# Refining a minibinder against an Hpt domain-containing protein

The target is an Hpt domain-containing protein from Rhodobacterales.

Target sequence: MFDTTPDVTAFGVVPSTPLGELRSFSGACQDALLDSAGLLGGSAGLRIAHIVLDGLAQPAKPSRRTMRALDELLELLRLDHVHDPSSIEAELFAAIDPSSTCVEEICLLADQLSDLLDTYREADAVDECSGRRAAA

Starting binder sequence: LEKLKNKKGRFYKWAYIAFLLASKLELIKKIEKKGKKEEFKKAIKKLKKEADSMSFDEIEKKAEEILEKLL

In silico complex, binder last:
């Protein structure tokens, strides 16, 4: 059981496609994403992370629901709502020690997800543009 | 917060902003009671966008300016 790569097709060799890299990231960092989402957003954060992980595991292009969940997960990891006093994120964040190693992990996850999502959206927009006339 | 200053990357500056603002939640509540919640969110979003090119001291100064302007 040495080689566990799921790709058995010869022409499916480009695992570096933006979607492929996003899926690889979500799988490799699955536990870290769940732990961080739970820490930062509680049960709602965990639900968002599960929607992302389940949506990216599907063979089809990510659904609108999955894309919204990706945005919400990134907002959570970016700490976008912790300064909003009415948010649960602010309440949960107040308990986090700035020197905790989880802060570093959250920052790394946010950076990686942000880059991967930006790259995917740019590639996806180009594909849509290529499938239509370039009149716009 | 001092440990964050030893780290590289825009998200460490974003984390610094988050912790800085968390220490000032009472002032932020006052800004929101004045109906300036969206103006504050916009200013912080801009600060986060510019933060990678700023020192941590510059970030702190700018955050304080934002709070002072909107209070």

All structures and effects on binding described here are computed predictions, not laboratory measurements.

## 1. Phe11→Met and Leu21→Ala

In the binder's second helix, Phe11 rests against target Cys107, Ala110 and Asp111, and Leu21 against target His83. The pair of substitutions is predicted to improve binding.

Met11 keeps the ring's partners and adds target Arg78, perhaps because a flexible chain fits this patch more closely. Ala21 still meets His83. Either could be responsible, and both enter the running best.

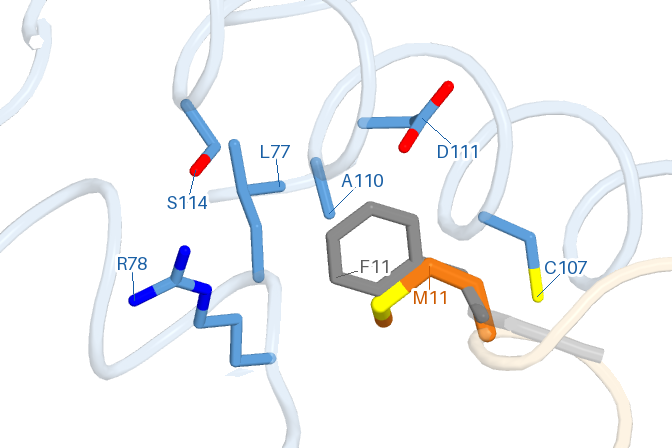
Phe11→Met beside target Arg78, Cys107, Ala110 and Asp111, with the old side chain gray, the new one orange and target residues blue. Here and below, any dashes link polar atoms that lie close in one sampled model; only those that persist from model to model count as bonds in the text.

## 2. Glu32→Arg and Lys37→Arg

Binder Glu32, in helix 2, touches target Pro85 near the like-charged Asp84, which binder Lys37 grazes from helix 3. With these substitutions, the binder's modelled hold on the target loosens.

The variant cannot be placed reliably and is dropped. Arginine would seem to suit a nearby aspartate, so charge alone appears a poor guide here.

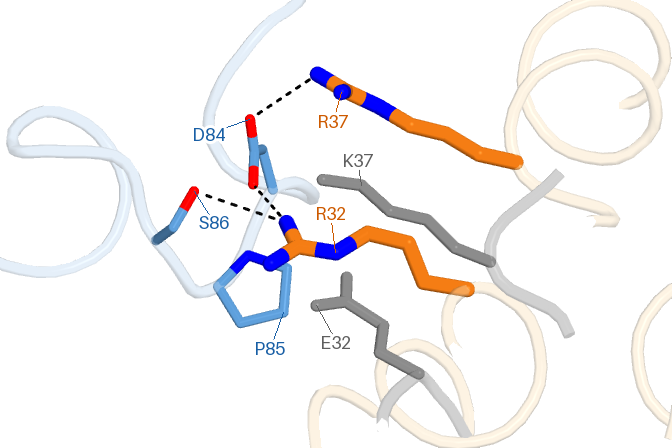
Glu32→Arg and Lys37→Arg near target Asp84, Pro85 and Ser86.

## 3. Ala18→Pro and Lys48→Phe

Binder Ala18, in helix 2, nestles against target Leu79 and Phe93, while Lys48, in helix 3, forms a salt bridge with target Asp80. For this variant, predicted binding is far lower, and the running best stands.

No dependable arrangement emerges. Proline may distort the helix, and phenylalanine cannot pair with a negative charge.

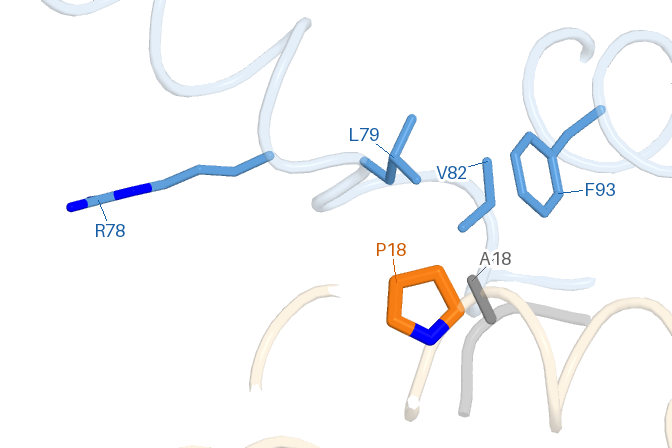
Ala18→Pro among target Arg78, Leu79, Val82 and Phe93.

## 4. Leu1→Phe and Lys29→Pro

Leu1, at the binder's tip, brushes target Pro98, and Lys29, in helix 2, leans on target Pro85. These substitutions greatly weaken computed binding and are discarded.

The binder's position becomes uncertain. Proline, lacking the backbone hydrogen a helix needs, is the likelier cause, though Phe1 may contribute.

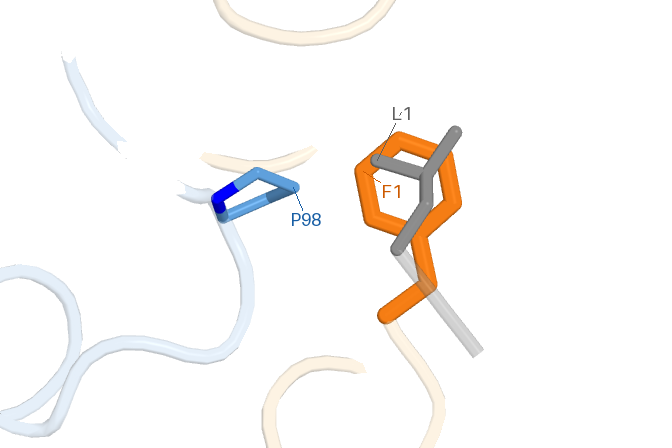
Leu1→Phe beside target Pro98.

## 5. Lys3→Thr and Phe19→Val

Binder Lys3, in helix 1, touches target Ser99. Phe19, in helix 2, occupies a hydrophobic patch of target Phe93, Ile96, Pro98 and Val103. With both replaced, the predicted hold is essentially unchanged, and the running best stays.

Thr3 has no stable partner, and Val19 reaches only Phe93 and Pro98. The binder also loses contacts at Tyr12 and Lys29, but gains may compensate: Leu4 meets target Val103, and Lys37 hydrogen-bonds to target Ser86.

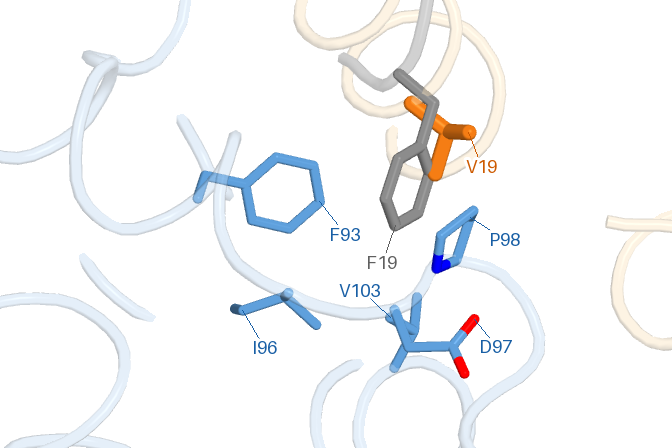
Phe19→Val with target Phe93, Ile96, Pro98 and Val103.

## 6. Tyr12→Leu and Ala15→Trp

In binder helix 2, Tyr12 lies against target Glu104 and Cys107, while Ala15 skims target Leu79, Val103 and Cys107. For this pair, expected binding is lower, so neither is kept.

The complex is too uncertain to read. Tryptophan may crowd a space suited to alanine, or leucine may poorly replace a flat ring.

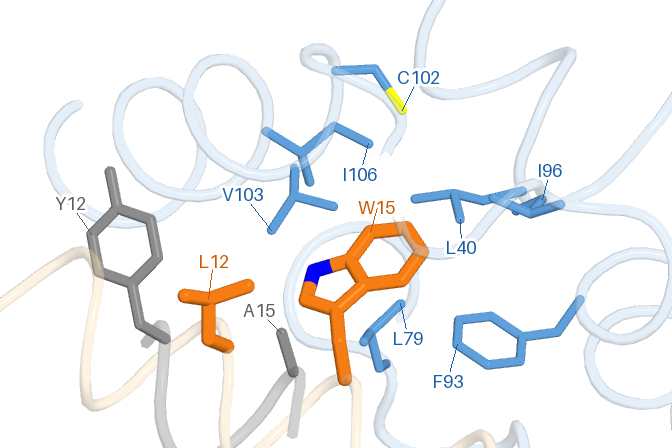
Tyr12→Leu and Ala15→Trp near target Leu79, Phe93, Val103 and Ile106.

## 7. Leu1→Arg and Lys29→Arg

Binder Leu1 lightly contacts target Pro98, and Lys29 meets target Pro85. The arginines have no appreciable effect on predicted binding and are not adopted.

Arg1 finds no lasting contact, while Arg29 stays on Pro85, plausibly because it resembles lysine. Binder Lys7 trades its salt bridge with target Glu104 for contact with Asp111, and binder Phe19 loses target Ile96.

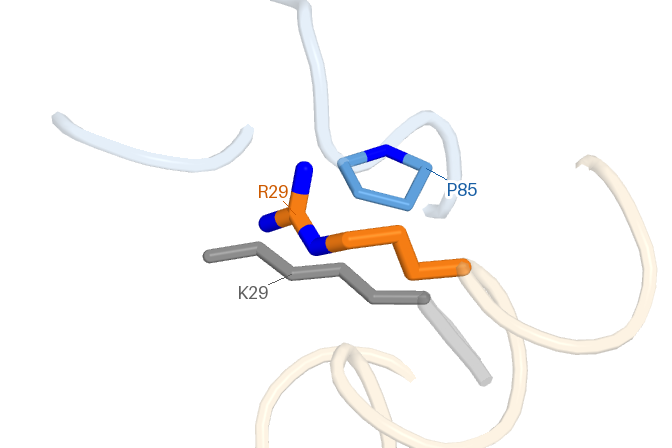
Lys29→Arg beside target Pro85.

## 8. Phe19→Leu and Phe40→Ala

Binder Phe19 covers the patch around target Phe93, and Phe40, in helix 3, presses against target His83. With both rings removed, the computed hold loosens sharply.

The variant has no trustworthy placement and is set aside. Leucine retains much hydrophobic bulk whereas alanine retains little, making position 40 the stronger suspect.

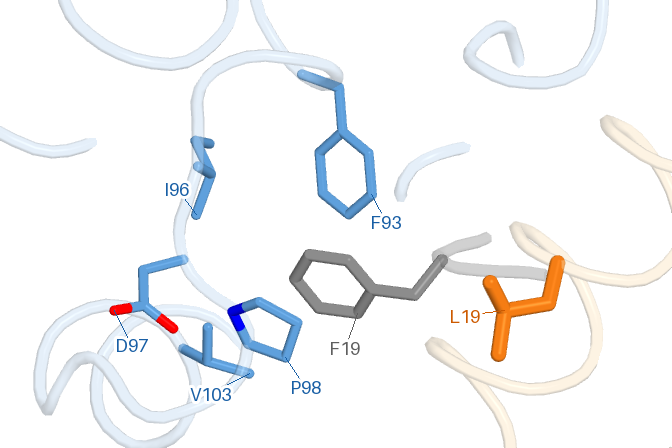
Phe19→Leu, overlaid on the running best's pose, with target Phe93, Ile96, Pro98 and Val103.

## 9. Trp14→Leu and Phe19→Ala

In binder helix 2, Trp14 lies along target Arg78, and Phe19 fills the hydrophobic patch. For these smaller replacements, modelled binding is much lower, and both are dropped.

New contacts cannot be assigned reliably. Leucine may forfeit a favorable pairing of ring and arginine, and alanine may leave the patch uncovered.

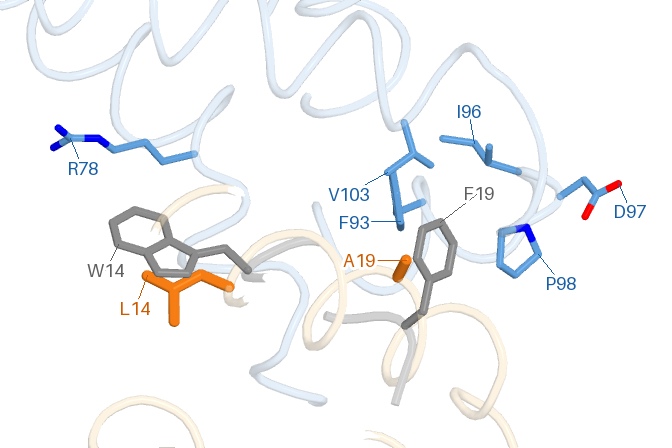
Trp14→Leu and Phe19→Ala with target Arg78, Phe93, Pro98 and Val103.

## 10. Leu4→Tyr and Phe19→Ile

Binder Leu4, in helix 1, just reaches target Val103, part of the patch beneath binder Phe19. The substitutions leave predicted binding about the same, and the running best remains.

Tyr4 makes no consistent contact, and Ile19 keeps target Phe93 and Pro98. Binder Trp14 gains target Leu79, Cys107 and Ala110, possibly offsetting losses that include the binder's Lys7 salt bridge.

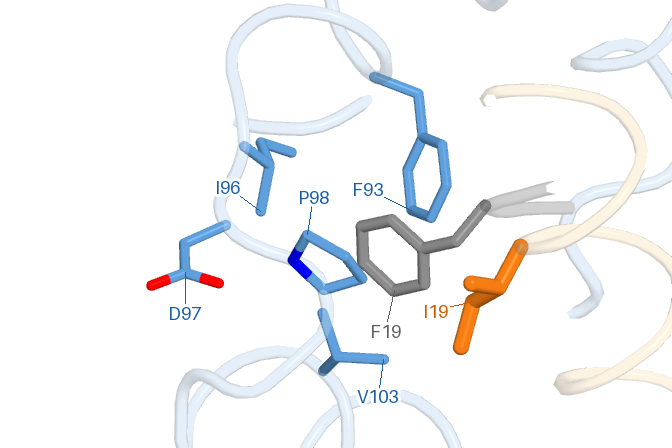
Phe19→Ile among target Phe93, Ile96, Pro98 and Val103.

## 11. Phe19→Val and Lys37→Arg

Binder Phe19 spans the hydrophobic patch, while Lys37 sits at the edge of target Asp84. With this pair, the expected hold loosens, so it is not retained.

Arg37 forms a salt bridge with Asp84, but Val19 touches only target Phe93. Valine is tolerated in variant 5, so the difference may lie in Arg37 or in the absence of that variant's added contacts.

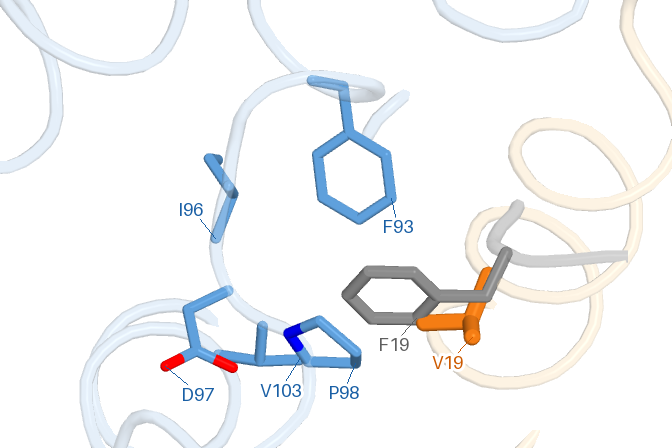
Phe19→Val facing target Phe93, Ile96, Pro98 and Val103.

## 12. Phe19→Tyr and Lys48→Arg

Binder Phe19 sits on the patch around target Phe93, and Lys48 pairs with target Asp80. For this variant, computed binding is roughly steady, leaving the running best in place.

Tyr19 keeps the patch except target Ile96. Arg48 preserves the salt bridge and hydrogen-bonds to the target backbone at Arg78 and Leu79. Conserving ring and charge probably explains the tolerance.

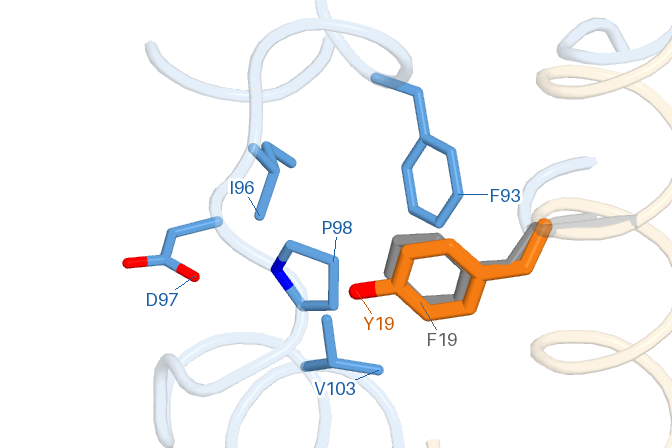
Phe19→Tyr with target Phe93, Ile96, Pro98 and Val103.

## 13. Phe19→Pro and Ile44→Tyr

Binder Phe19 contacts the hydrophobic patch, and Ile44, in helix 3, grazes target His83. These substitutions severely weaken predicted binding and are discarded.

No clear binding mode emerges. Proline probably disrupts helix 2, although crowding by Tyr44 is also possible.

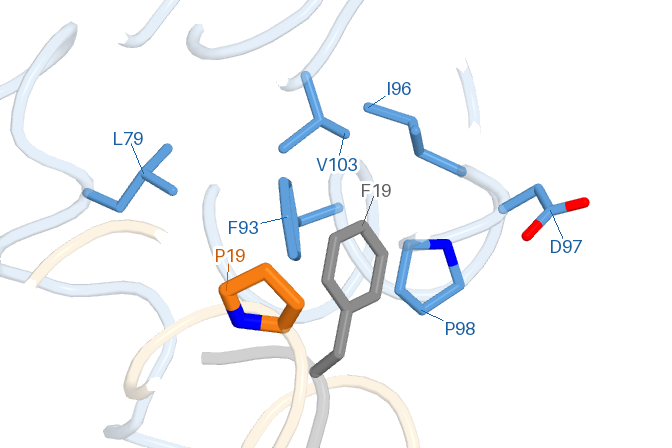
Phe19→Pro near target Leu79, Phe93, Pro98 and Val103.

## 14. Leu1→Phe and Phe19→Trp

Binder Leu1 skims target Pro98, which also belongs to the patch under binder Phe19. With both enlarged, the modelled hold loosens, and neither is kept.

The binder's placement is doubtful. Tryptophan may be too large, but Phe1, shared with variant 4, could also be responsible.

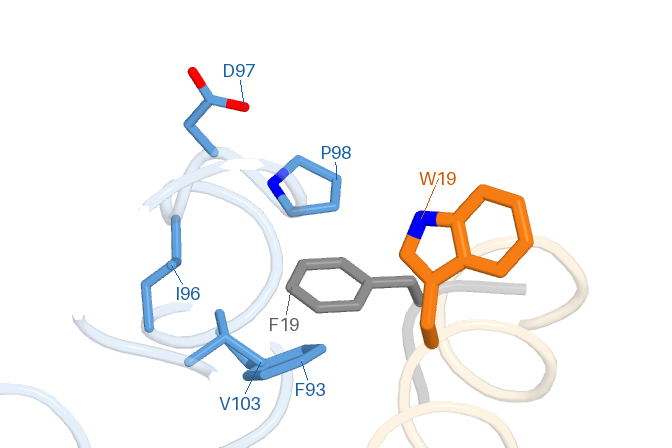
Phe19→Trp beside target Phe93, Ile96, Pro98 and Val103.

## 15. Tyr12→Phe and Phe40→Tyr

Binder Tyr12 touches target Glu104 and Cys107, and Phe40 touches target His83. For this exchange of hydroxyl groups, predicted binding is far higher, and both substitutions join the running best.

Both rings keep their partners. Binder Lys37 replaces Lys29 against target Pro85, and binder Ala21 leaves target His83. These shifts do not explain so large a gain. Position 12 may prefer a less polar ring, or position 40 a more polar one.

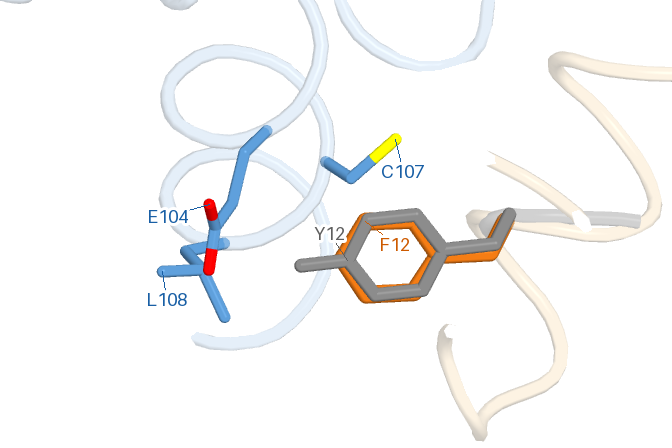
Tyr12→Phe with target Glu104, Cys107 and Leu108.

## 16. Met11→Val and Ile17→Thr

In binder helix 2, Met11 reaches target Arg78, Cys107, Ala110 and Asp111, while Ile17 brushes target His83. The substitutions greatly weaken expected binding and are dropped.

Val11 loses Arg78 and Ala110, while Thr17 remains marginal. Valine's shorter reach is a plausible cause, and both new residues are also relatively poor helix formers.

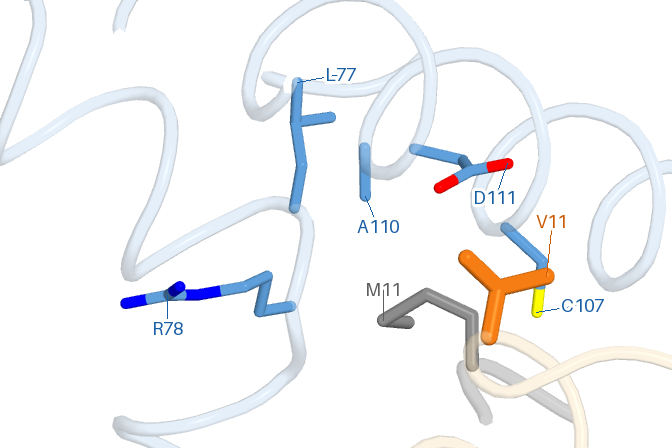
Met11→Val among target Arg78, Cys107, Ala110 and Asp111.

## 17. Phe19→Leu and Glu32→Asp

Binder Phe19 covers the hydrophobic patch, and Glu32 meets target Pro85 close to Asp84. With these substitutions, the predicted hold is about unchanged, and the running best stands.

Leu19 keeps target Phe93 and Val103, and Asp32 keeps Pro85 without the close like charge. Binder Lys29 gains a salt bridge with target Glu91, perhaps helping balance lost contacts. Leucine's tolerance here also points toward Phe40→Ala as the problem in variant 8.

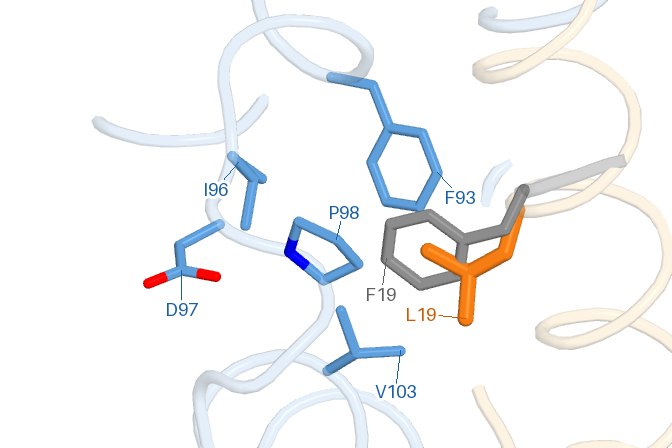
Phe19→Leu facing target Phe93, Ile96, Pro98 and Val103.

## 18. Phe12→Ile and Ala18→Phe

Binder Phe12 rests on target Glu104 and Cys107, and Ala18 on target Leu79 and Phe93. For this pair, computed binding is far lower, so neither is adopted.

The complex cannot be modelled with confidence. Phenylalanine may overfill position 18, while isoleucine may lack the flat surface useful at position 12.

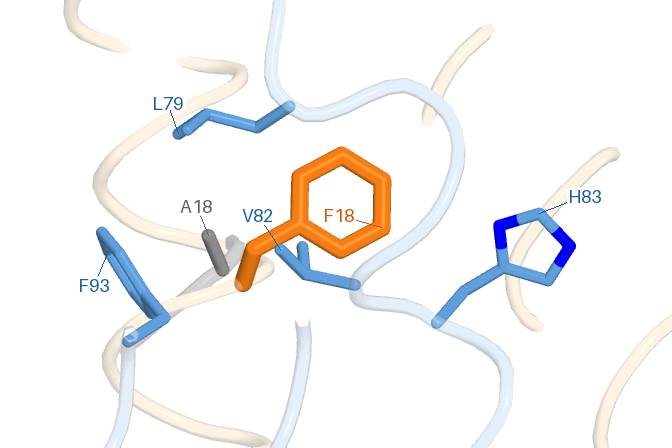
Ala18→Phe among target Leu79, Val82, His83 and Phe93.

## 19. Glu32→Tyr and Lys48→Phe

Binder Glu32 sits by target Asp84 and Pro85. Lys48 bridges to target Asp80 and hydrogen-bonds to the target's Arg78 backbone. Replacing both strongly weakens predicted binding, and the variant is set aside.

Tyr32 hydrogen-bonds to Asp84, but binder Lys37 loses its salt bridge there, and Phe48 only skims target Arg78 and Leu79. The lost charge pairs probably outweigh the new bond.

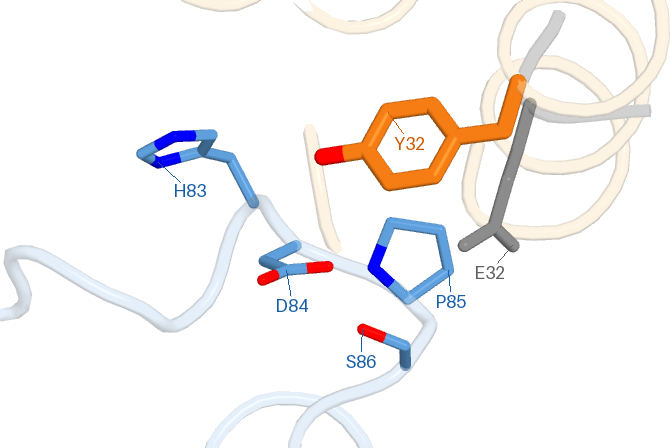
Glu32→Tyr beside target His83, Asp84, Pro85 and Ser86.

## What this target wants from a binder

The overall best is variant 15, carrying Phe11→Met, Tyr12→Phe, Leu21→Ala and Phe40→Tyr. It is predicted to bind far better than the start, with a confidently modelled interface.

Final binder sequence: LEKLKNKKGRMFKWAYIAFLAASKLELIKKIEKKGKKEEYKKAIKKLKKEADSMSFDEIEKKAEEILEKLL

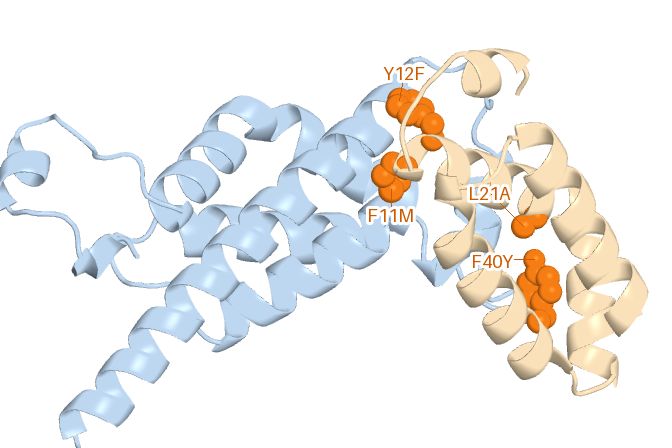
The final complex, with the target pale blue, the binder pale orange and side chains that differ from the start as orange spheres.

Because the substitutions come in pairs, preferences at single positions are inferences. Along binder helix 2, the predictions favor a long, flexible methionine at 11 and phenylalanine at 12 around target Cys107, tryptophan at 14 against target Arg78, and small residues at 15 and 18. Position 19 suits a medium or large hydrophobic side chain against target Phe93: leucine, isoleucine and tyrosine can stand in for phenylalanine, while valine gives mixed results.

Along binder helix 3, they favor an aromatic ring at 40 against target His83, best as tyrosine together with binder Phe12. They also favor lysine at 37 near target Asp84 and a positive charge at 48 for target Asp80.

The predictions argue against proline in helix 2, bulky rings at 15 or 18, shortening 11, cutting 19 or 40 down to alanine, and removing the charge at 48.